Reading an antibody interface one replacement at a time: an Fv against a carrier domain

The target is a carrier domain-containing protein from Hyphomicrobiales, possibly one domain of a longer chain.

Target sequence: METFELLKSTIVEISDVDPSEIAPDSKLVDMNLVSLDYVSIQVAVKRKYGIQIDLGELEKQNLVTINDFANYISTLRQ

Starting antibody Fv (H: heavy chain, L: light chain, each numbered sequentially): VH: QVQLVQSGAEVRKPGASVKVSCKASGDTDKNVRYSWVRQAPGQGLEWMGSIILLNGITAYAQKFQGRVTITADESTSTAYMELSSLRSEDTAIYYCARETKSIGAMASWGKGTLVTVSS VL: DIQMTQSPSTLSASIGDRVTITCRASEGVLFPIAWYQQKPGKAPKLLIYKNNNLQSGAPSRFSGSGSGTDFTLTISSLQPDDFATYYCQQNGILTATFGGGTKLEIK

Predicted starting complex, target first:
């Protein structure tokens, strides 16, 4: 919930995706994010939660939805 | 527009190492990814690895893991690729390429550096 | 590693033909793909980025389409200048993979 809203707001800020197109079950592939957009998300997560996403490990997770990404980040907060 | 200037051709013997440089001129944007792509004679393009300039994060193709090292000097906007334990099969043109966030692809390419490995 | 399979490996066509080159990923790609043109003795040149966006300066006869694992580069009306080899490329978060290439020969 909180983490999803961070991802949504960050995606809206860094890309042209319409906020109405972003739901928990939306697929990451449909957001058309590029490699450097994930760097921007990494920065936003570190600023908000003080954790640094390992982008190499993220790539290995084969995440499908934005909610999958939010859940992954939540596991790192523990 | 950004231009990528690569170091000159190299000749090496098997077992040696080579280091190729790629200097970006014009744009000093640090939110970029530099990639090294090689092409052996008559063959296709082969991604070797990349570095994200802003944070220094590297990734390498599995084939080159352990033999390739990619570094960058942010202050001079220069990327480097070092390939060790050279074999004759490493004879190729080595390109650097630059990706920005807005494009998300290799929009700028160097002219290539020929590396010849022969005894 | 994602494998990118291009077909055909070689294609002969006449000026004016509609030409289609395909690229298939071994698994669904997380990121959009790009297409490059390379002429003999030259560095590759970006044609299409983010699946279907035409790069500045590329001729409008080039277009990209596809999603999931299947992607297509189309030349709507082949011109003599289009003799080249074409590569698709998938980007990951940190990695990249090129297809094997398609050599386009003008009859």
């Amino acid at each position: 919930m909180e983490t999803f809203e961070l991802l949504k707001s960050t995606i809206v800020e860094i890309s042209d995706v319409d906020p109405s197109e972003i739901a928990p079950d939306s697929k990451l592939v449909d957001m058309n994010l590029v490699s450097l957009d994930y760097v921007s998300i990494q920065v936003a997560v570190k600023r908000k939660y003080g954790i640094q996403i390992d982008l190499g490990e993220l790539e290995k997770q084969n995440l499908v939805t934005i909610n999958d990404f939010a859940n992954y980040i939540s596991t790192l907060r523990q | 527009q950004v231009q990528l200037v690569q170091s000159g051709a190299e000749v090496r013997k098997p077992g040696a190492s080579v280091k190729v440089s790629c200097k970006a001129s014009g744009d000093t944007d640090k939110n970029v990814r530099y990639s090294w792509v090689r092409q052996a004679p008559g063959q296709g393009l082969e991604w070797m690895g990349s570095i994200i300039l802003l944070n220094g994060i590297t990734a390498y193709a599995q084939k080159f893991q352990g033999r390739v090292t990619i570094t960058a000097d942010e202050s001079t906007s220069t990327a480097y690729m070092e390939l060790s334990s050279l074999r004759s099969e490493d004879t190729a043109i080595y390109y650097c390429a630059r990706e920005t966030k807005s494009i998300g692809a290799m929009a700028s390419w160097g002219k290539g550096t020929l590396v010849t490995v022969s005894s | 590693d994602i494998q990118m399979t291009q077909s055909p490996s070689t294609l002969s066509a006449s000026i004016g033909d509609r030409v289609t080159i395909t690229c298939r990923a071994s698994e669904g790609v997380l990121f959009p793909i790009a297409w490059y043109q390379q002429k003999p003795g030259k560095a590759p040149k970006l044609l299409i980025y983010k699946n279907n966006n035409l790069q500045s300066g590329a001729p409008s006869r080039f277009s990209g389409s596809g999603s999931g694992t299947d992607f297509t580069l189309t030349i709507s009306s082949l011109q003599p200048d289009d003799f080249a080899t074409y590569y698709c490329q998938q980007n990951g978060i940190l990695t990249a993979t090129f297809g094997g290439g398609t050599k386009l020969e003008i009859k």

Every structure and every verdict on binding below is computed, not measured.

1. The first trial makes one replacement in the first CDR loop of the light chain, F to N at position 31. In the starting design, L:F31 packs against target residues V34 and Y38. Honestly, the F to N mutant looks like an improvement in predicted binding, and it becomes the working design. The gain is not obvious from the contacts. L:N31 only grazes target L33 and Y38, and the salt bridge between H:K101 and target D37 disappears, while neighboring L:L30 picks up a contact with target L28. One inference is that a polar side chain suits this spot better than a purely nonpolar ring.

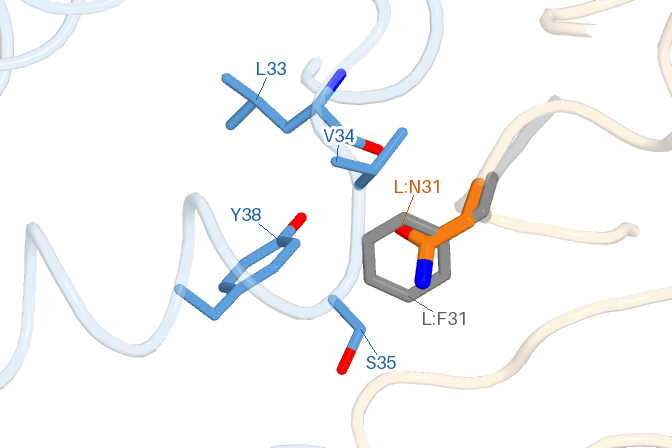
Close-up of F to N at position 31 of L:, with the old side chain in gray, the new one in orange and target residues L33, V34, S35 and Y38 in blue. In every panel, a dashed line is a polar contact in that particular model; the discussion ignores those that don't recur across predictions.

2. The second trial moves to the heavy chain and makes two replacements: R to F at position 33, in the first CDR loop, and K to F at position 101, in the third. H:R33 lightly touches target S35 and L36. H:K101 does more, packing against L36 and D37 and hydrogen bonding to S40. Taken together, the two replacements appear to disfavor binding strongly in the prediction, and the working design stays as it was. Neither phenylalanine settles into a reliable position against the target. A likely reason is that both positive charges are gone from a region that includes the acidic D37, though the trial cannot say which loss matters more.

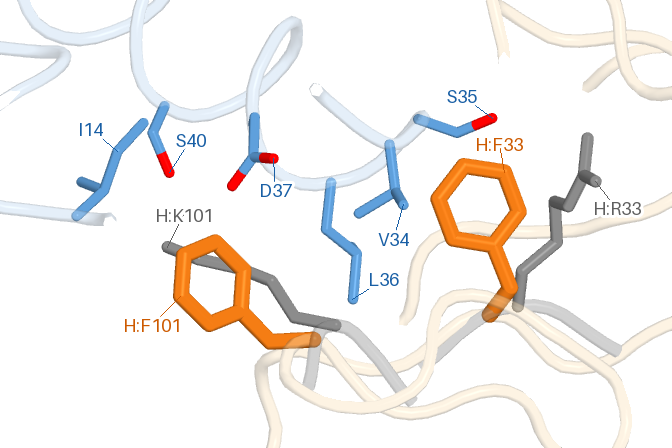
Close-up of R to F at position 33 and K to F at position 101 of H:, with target residues I14, V34, S35, L36, D37 and S40.

3. The third trial pairs N to L at position 31 of the heavy chain with K to R at position 101. H:N31 makes only slight contact with target L36, while H:K101 has the contacts described in the previous trial. Binding after this pair is predicted to be better than that of the working design, so both replacements are carried forward. H:L31 now packs on target L36 and V39, and H:I52 also reaches V39. H:R101 packs on I14, L36 and D37, forms a salt bridge with D37, and its side chain hydrogen bonds to the backbone of I14. The probable logic is simple: a nonpolar side chain meets nonpolar neighbors, and a positive charge meets a negative one. The two effects are not separated here.

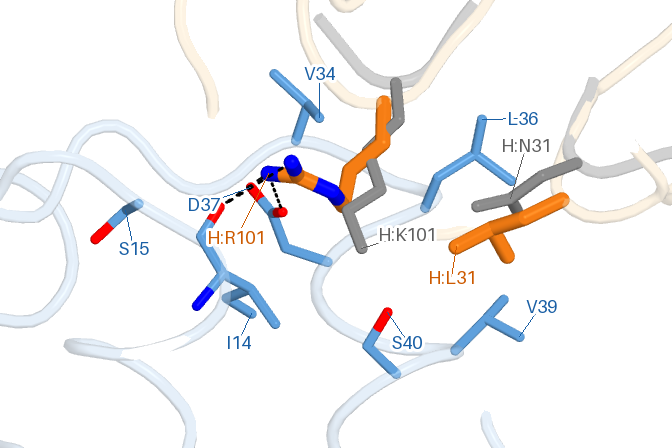
Close-up of N to L at position 31 and K to R at position 101 of H:, with target residues I14, S15, V34, L36, D37, V39 and S40.

4. The fourth trial makes a single replacement in the light chain, L to R at position 30. L:L30 packs on target L28 and V29. Honestly, the L to R mutant looks like a wash: its predicted binding is about the same, and it is not carried forward. The arginine side chain trades the nonpolar contacts for hydrogen bonds to the backbone of target E59 and Q61. The new polar contacts may roughly offset the lost nonpolar ones.

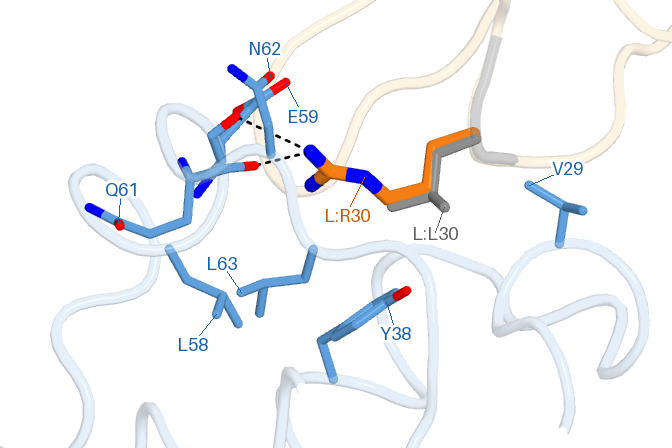
Close-up of L to R at position 30 of L:, with target residues V29, Y38, L58, E59, Q61, N62 and L63.

5. The fifth trial returns to position 31 of the light chain, with N to Y. L:N31 makes only slight contact with target L33 and Y38. Taken on its own, N to Y appears to be neutral for predicted binding, and the working design keeps its asparagine. L:Y31 packs on target Y38 and E59. Around it, L:L30 swaps its contact with L28 for one with N62, L:P32 reaches L33, and L:T95 gains a backbone hydrogen bond to E59. These added contacts bring no predicted benefit, and nothing in them explains why. Tyrosine does, like asparagine, carry a polar group.

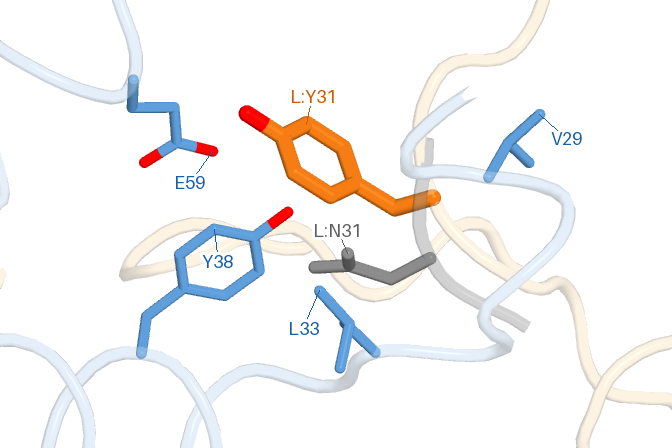
Close-up of N to Y at position 31 of L:, with target residues V29, L33, Y38 and E59.

6. The sixth trial makes two heavy-chain replacements, L to N at position 31 and R to D at position 33. H:L31 packs on target L36 and V39, and H:R33 lightly touches S35 and L36. Binding after this pair is predicted to be far worse than that of the working design, which is kept. H:N31 falls back to a slight touch on L36, losing V39, while H:D33 grazes the same two residues that arginine did. Since the contacts at position 33 hardly change, charge is a reasonable suspect: aspartate puts a negative group in a region that already holds target D37. The loss of the leucine may contribute as well.

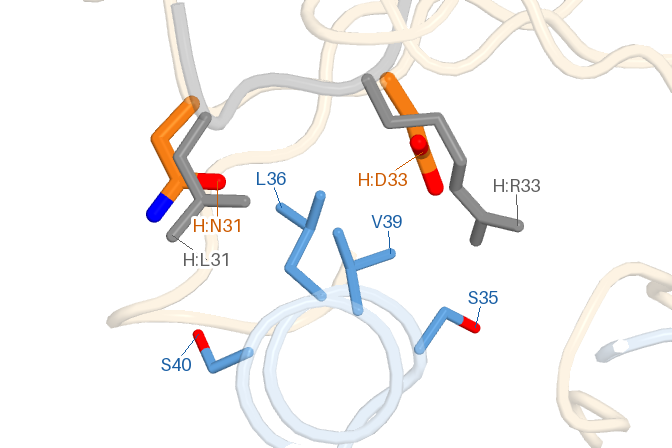
Close-up of L to N at position 31 and R to D at position 33 of H:, with target residues S35, L36, V39 and S40.

7. The seventh trial changes one residue on each chain: I to T at position 57 of the heavy chain, in its second CDR loop, and L to K at position 30 of the light chain. H:I57 only brushes target Q42 and L55, and L:L30 packs on L28 and V29. Honestly, this double mutant looks like an improvement in the prediction, and both replacements enter the working design. H:T57 has no steady contact with the target, whereas L:K30 hydrogen bonds to N62. The lysine's polar partnership may be the helpful part, but the pair leaves that unproven.

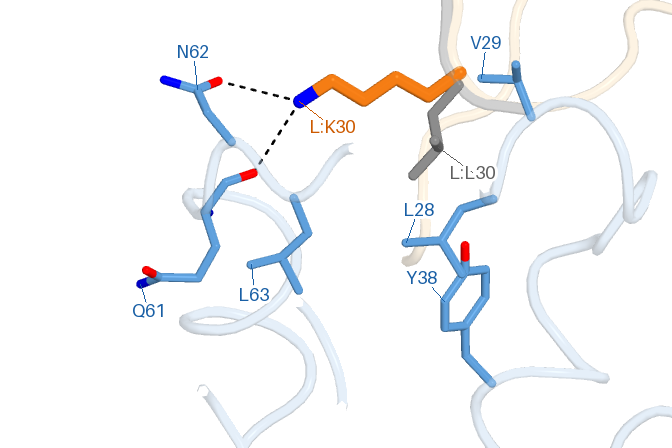
Close-up of L to K at position 30 of L:, with target residues L28, V29, Y38, Q61, N62 and L63.

8. The eighth trial alters two neighbors in the third CDR loop of the light chain, L to Y at position 94 and T to N at position 95. L:L94 packs on target L55 and makes a backbone hydrogen bond to E59. L:T95 also hydrogen bonds to E59 and packs on it. Taken together, the replacements appear to disfavor binding by a wide margin in the prediction, and they are dropped. L:Y94 packs on L55 and G56 but loses the bond to E59, and L:N95 has no steady contact. L:I93 no longer packs on L58 or E59, and H:I52 loses V39. New contacts from H:E99 to L36, and from the backbones of L:N91 and L:G92 to S35, do not make up for this. The larger tyrosine may push the loop out of place.

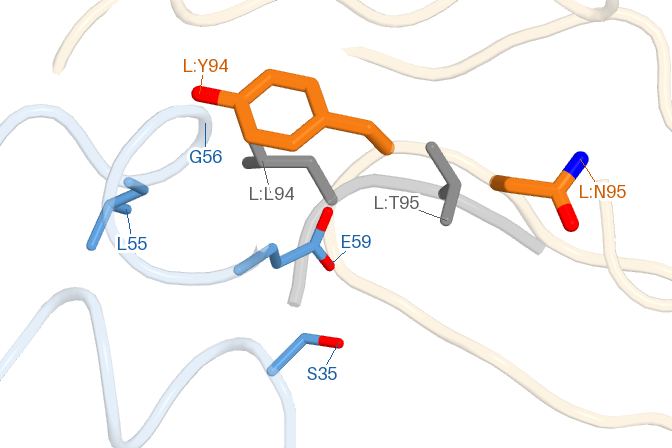
Close-up of L to Y at position 94 and T to N at position 95 of L:, with target residues S35, L55, G56 and E59.

9. The ninth trial replaces N with D at position 51 and A with L at position 96, both in the light chain. Neither original residue has a steady contact with the target. Binding after this pair is predicted to be on par with that of the working design, which does not change. The new residues make no steady contact either, although H:R33 gains a hydrogen bond to target S35 and L:T95 a backbone one to E59. Side chains away from the target would be expected to matter little.

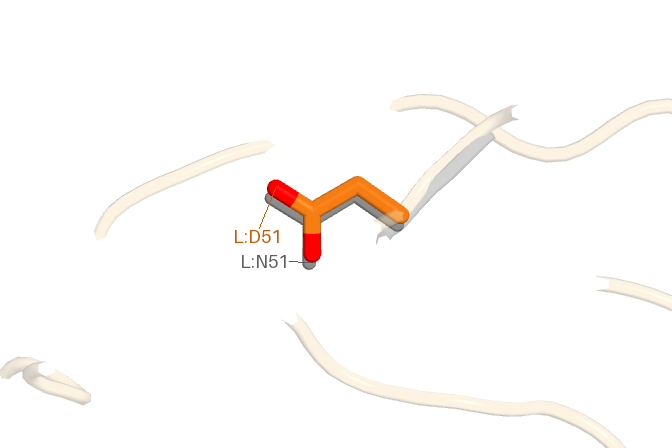
Close-up of N to D at position 51 of L:, where no target residue is near enough to be drawn.

10. The tenth trial combines N to T at position 55 of the heavy chain with P to L at position 32 of the light chain. H:N55 hydrogen bonds to target Q42, and L:P32 packs on N32 and V34. Honestly, the double mutant looks like a large step backward in predicted binding, and the working design stands. H:T55 only grazes V39 and Q42, L:L32 keeps N32 but loses V34, and L:L94 loses its backbone bond to E59. Proline is unusually rigid, so replacing it may loosen the light-chain loop, but this pair does not isolate the cause.

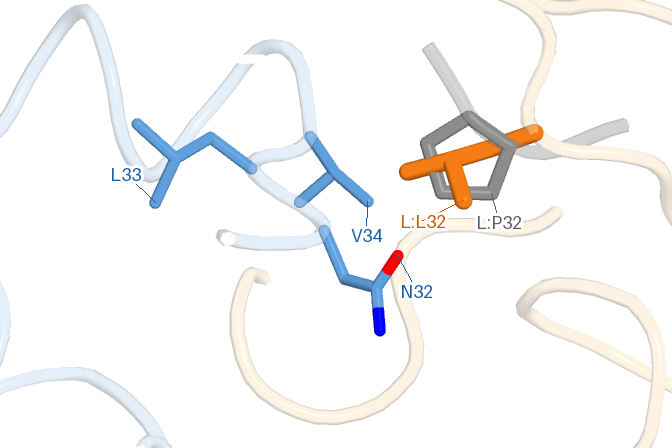
Close-up of P to L at position 32 of L:, with target residues N32, L33 and V34.

11. The eleventh trial tests position 55 of the heavy chain again, now with N to L, alongside N to Q at position 31 of the light chain. H:N55 hydrogen bonds to target Q42, and L:N31 lightly touches L33 and Y38. Taken together, the two appear to be neutral for predicted binding, and neither is carried forward. H:L55 gives up Q42 and packs on V39 instead, while L:Q31 repeats the light touch of asparagine. A nonpolar contact may stand in for the lost hydrogen bond, and one polar side chain for another.

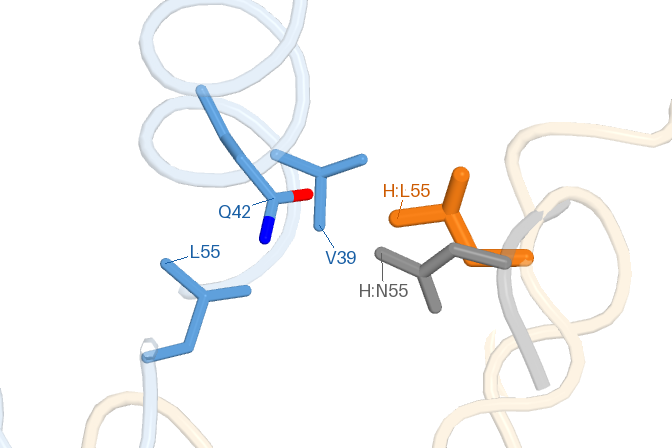
Close-up of N to L at position 55 of H:, with target residues V39, Q42 and L55.

12. The twelfth trial makes N to D at position 51 of the light chain by itself. L:N51 has no steady contact with the target. Binding after N to D is predicted to be on par with that of the working design, which is retained. L:D51 makes no steady contact either, which fits the result. With the single replacement isolated, position 51 looks tolerant of this added negative charge.

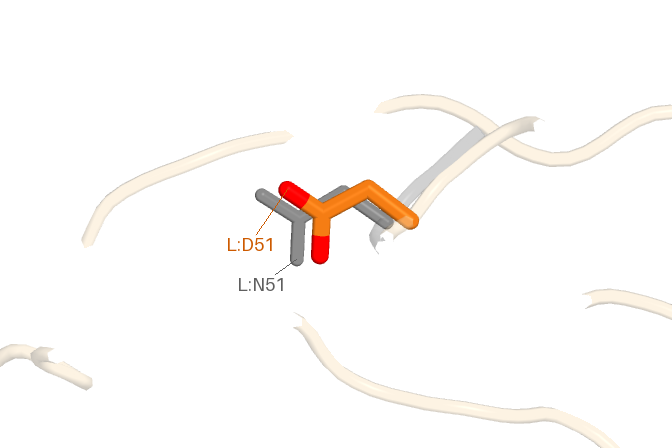
Close-up of N to D at position 51 of L: made alone, where no target residue is near enough to be drawn.

13. The thirteenth trial pairs K to V at position 50 of the light chain with I to L at position 93. L:K50 packs on target V34. L:I93 is far busier, with backbone hydrogen bonds to S35 and E59 and packing against Y38, L55, L58 and E59. Honestly, this pair looks like a wash in the prediction, and the working design is unchanged. L:V50 shifts its packing to N32. L:L93 keeps all its packing and the bond to S35 but loses the one to E59, where L:T95 gains a backbone bond. H:R33 also bonds to S35, and L:N31 to the backbone of L33. Leucine is nonpolar and similar in size to isoleucine, which probably explains the tolerance.

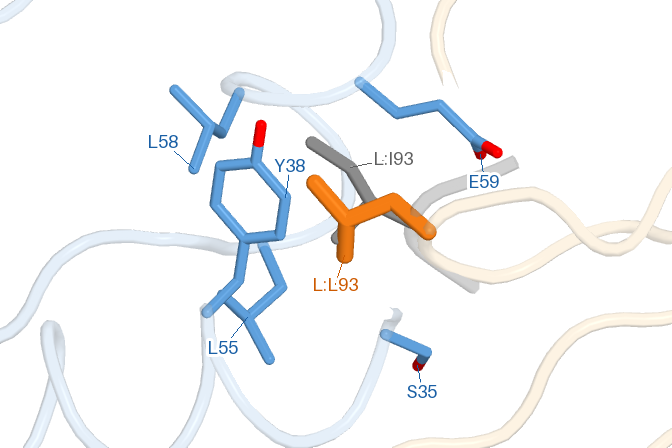
Close-up of I to L at position 93 of L:, with target residues S35, Y38, L55, L58 and E59.

14. The fourteenth trial replaces K with Y at position 30 and I with M at position 93, both in the light chain. L:K30 hydrogen bonds to target N62, and L:I93 has the contacts given in the previous trial. Taken together, the replacements appear to disfavor binding heavily in the prediction, and they are not kept. L:Y30 loses N62 and merely brushes V29. L:M93 holds both backbone bonds and most of its packing but gives up L55. Methionine's longer, more flexible side chain may fill this site less well, though the tyrosine could equally be responsible.

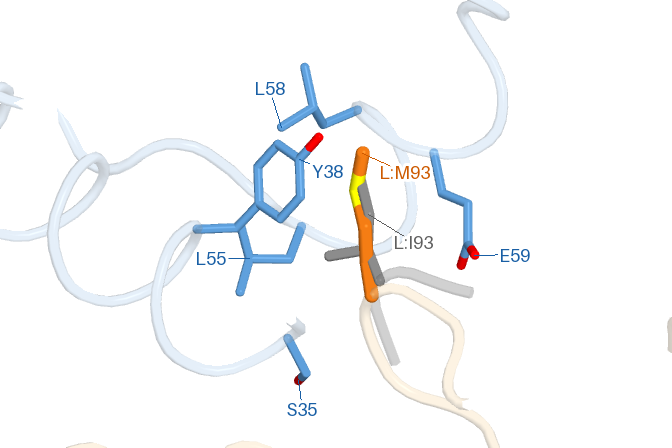
Close-up of I to M at position 93 of L:, with target residues S35, Y38, L55, L58 and E59.

15. The fifteenth trial makes K to F at position 50 and I to R at position 93 of the light chain. L:K50 packs on target V34, and L:I93 is the same well-connected residue as before. Binding after this pair is predicted to be far worse than that of the working design, which remains in place. L:F50 packs on N32 as well as V34, and H:R33 bonds to S35. L:R93 still packs on Y38, L58 and E59 and bonds to E59 through its backbone, and its side chain hydrogen bonds to the backbone of L63, but it loses S35 and L55. A charged side chain is probably a poor match for a site lined partly by leucines.

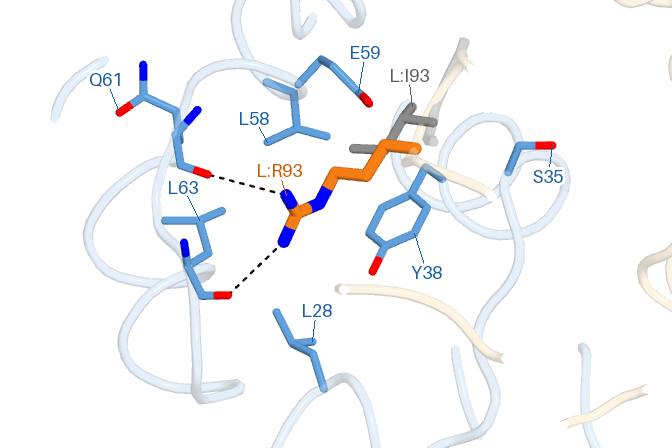
Close-up of I to R at position 93 of L:, with target residues L28, S35, Y38, L58, E59, Q61 and L63.

16. The sixteenth trial goes back to the first CDR loop of the heavy chain, with L to D at position 31 and R to Y at position 33. H:L31 packs on target L36 and V39, and H:R33 packs on L36. Honestly, the double mutant looks like a large step backward in predicted binding, and it is set aside. Both new residues only graze L36. H:I52 loses L36, H:N55 loses its bond to Q42, and H:R101 exchanges its bond to the backbone of I14 for bonds to the backbone of L36 and to S40. Aspartate is charged where the leucine met nonpolar neighbors, a likely contributor, but the tyrosine's share is unknown.

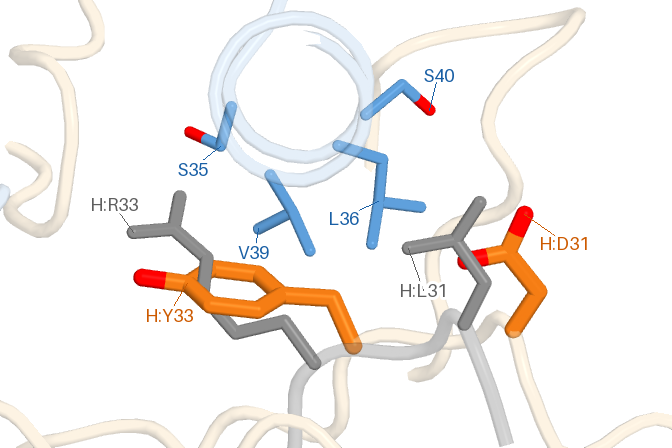
Close-up of L to D at position 31 and R to Y at position 33 of H:, with target residues S35, L36, V39 and S40.

17. The seventeenth trial combines K to Y at position 50 of the light chain with I to R at position 93. L:K50 packs on target V34, and L:I93 again holds S35, Y38, L55, L58 and E59. Taken together, the two appear to disfavor binding strongly in the prediction, and the working design is kept. L:Y50 packs on N32 and V34, and H:R33 packs on S35. L:R93 retains both backbone bonds, to S35 and E59, but packs only on Y38 and L58. With those bonds intact, the likelier problem is the change from a nonpolar side chain to a charged one.

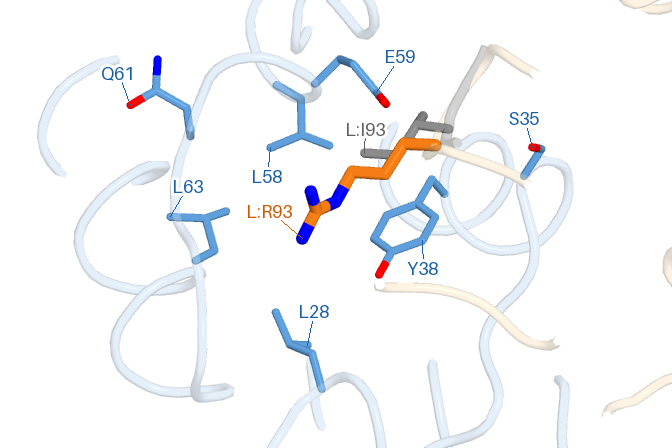
Close-up of I to R at position 93 of L:, made together with K to Y at position 50, with target residues L28, S35, Y38, L58, E59, Q61 and L63.

The best design overall is the one reached in trial 7. It carries N to L at position 31, I to T at position 57 and K to R at position 101 of H:, with L to K at position 30 and F to N at position 31 of L:. Its predicted binding is far better than that of the starting design.

Final design: VH: QVQLVQSGAEVRKPGASVKVSCKASGDTDKLVRYSWVRQAPGQGLEWMGSIILLNGTTAYAQKFQGRVTITADESTSTAYMELSSLRSEDTAIYYCARETRSIGAMASWGKGTLVTVSS VL: DIQMTQSPSTLSASIGDRVTITCRASEGVKNPIAWYQQKPGKAPKLLIYKNNNLQSGAPSRFSGSGSGTDFTLTISSLQPDDFATYYCQQNGILTATFGGGTKLEIK

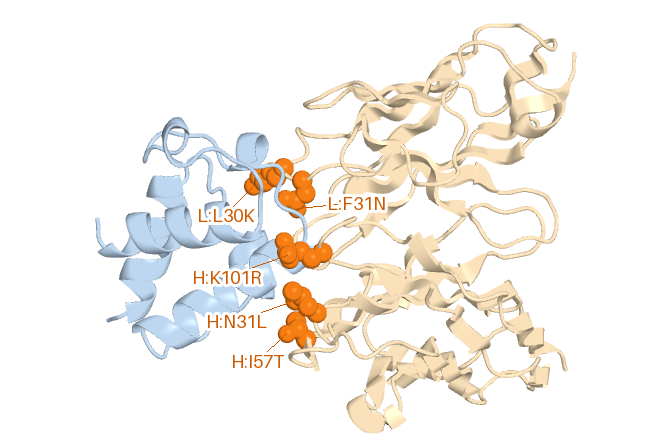
The whole final complex, with the target in pale blue, the binder in pale orange and the side chains that differ from the start as orange spheres.

What this target wants from a binder

On the heavy chain, the predictions favor a nonpolar side chain at position 31, where leucine meets target L36 and V39, and a positive one at 101, facing D37. Arginine at 33 is best kept: phenylalanine, aspartate and tyrosine there all accompany large predicted losses, though always beside a second replacement. Position 55 accepts asparagine or leucine, while threonine remains in doubt.

On the light chain, position 93 carries much of the interface and favors isoleucine or leucine among target Y38, L55 and L58. Arginine there goes with a large predicted loss twice, and methionine once, each time with a partner. L:L94 and L:T95, which hold E59, are best left alone, as is L:P32, although no trial tests any of them singly. Position 31 favors a side chain with a polar group, whether asparagine, glutamine or tyrosine. Position 30 suits lysine near N62; leucine and arginine are workable, and tyrosine is suspect. Position 50 seems to tolerate lysine or valine, while its aromatic replacements were tried only beside arginine at 93 and cannot be judged. Position 51, away from the target, has room to vary.

The main things to avoid are a negative charge near D37, a charged side chain among the leucines around L:I93, and the assumption that more contacts must mean better predicted binding.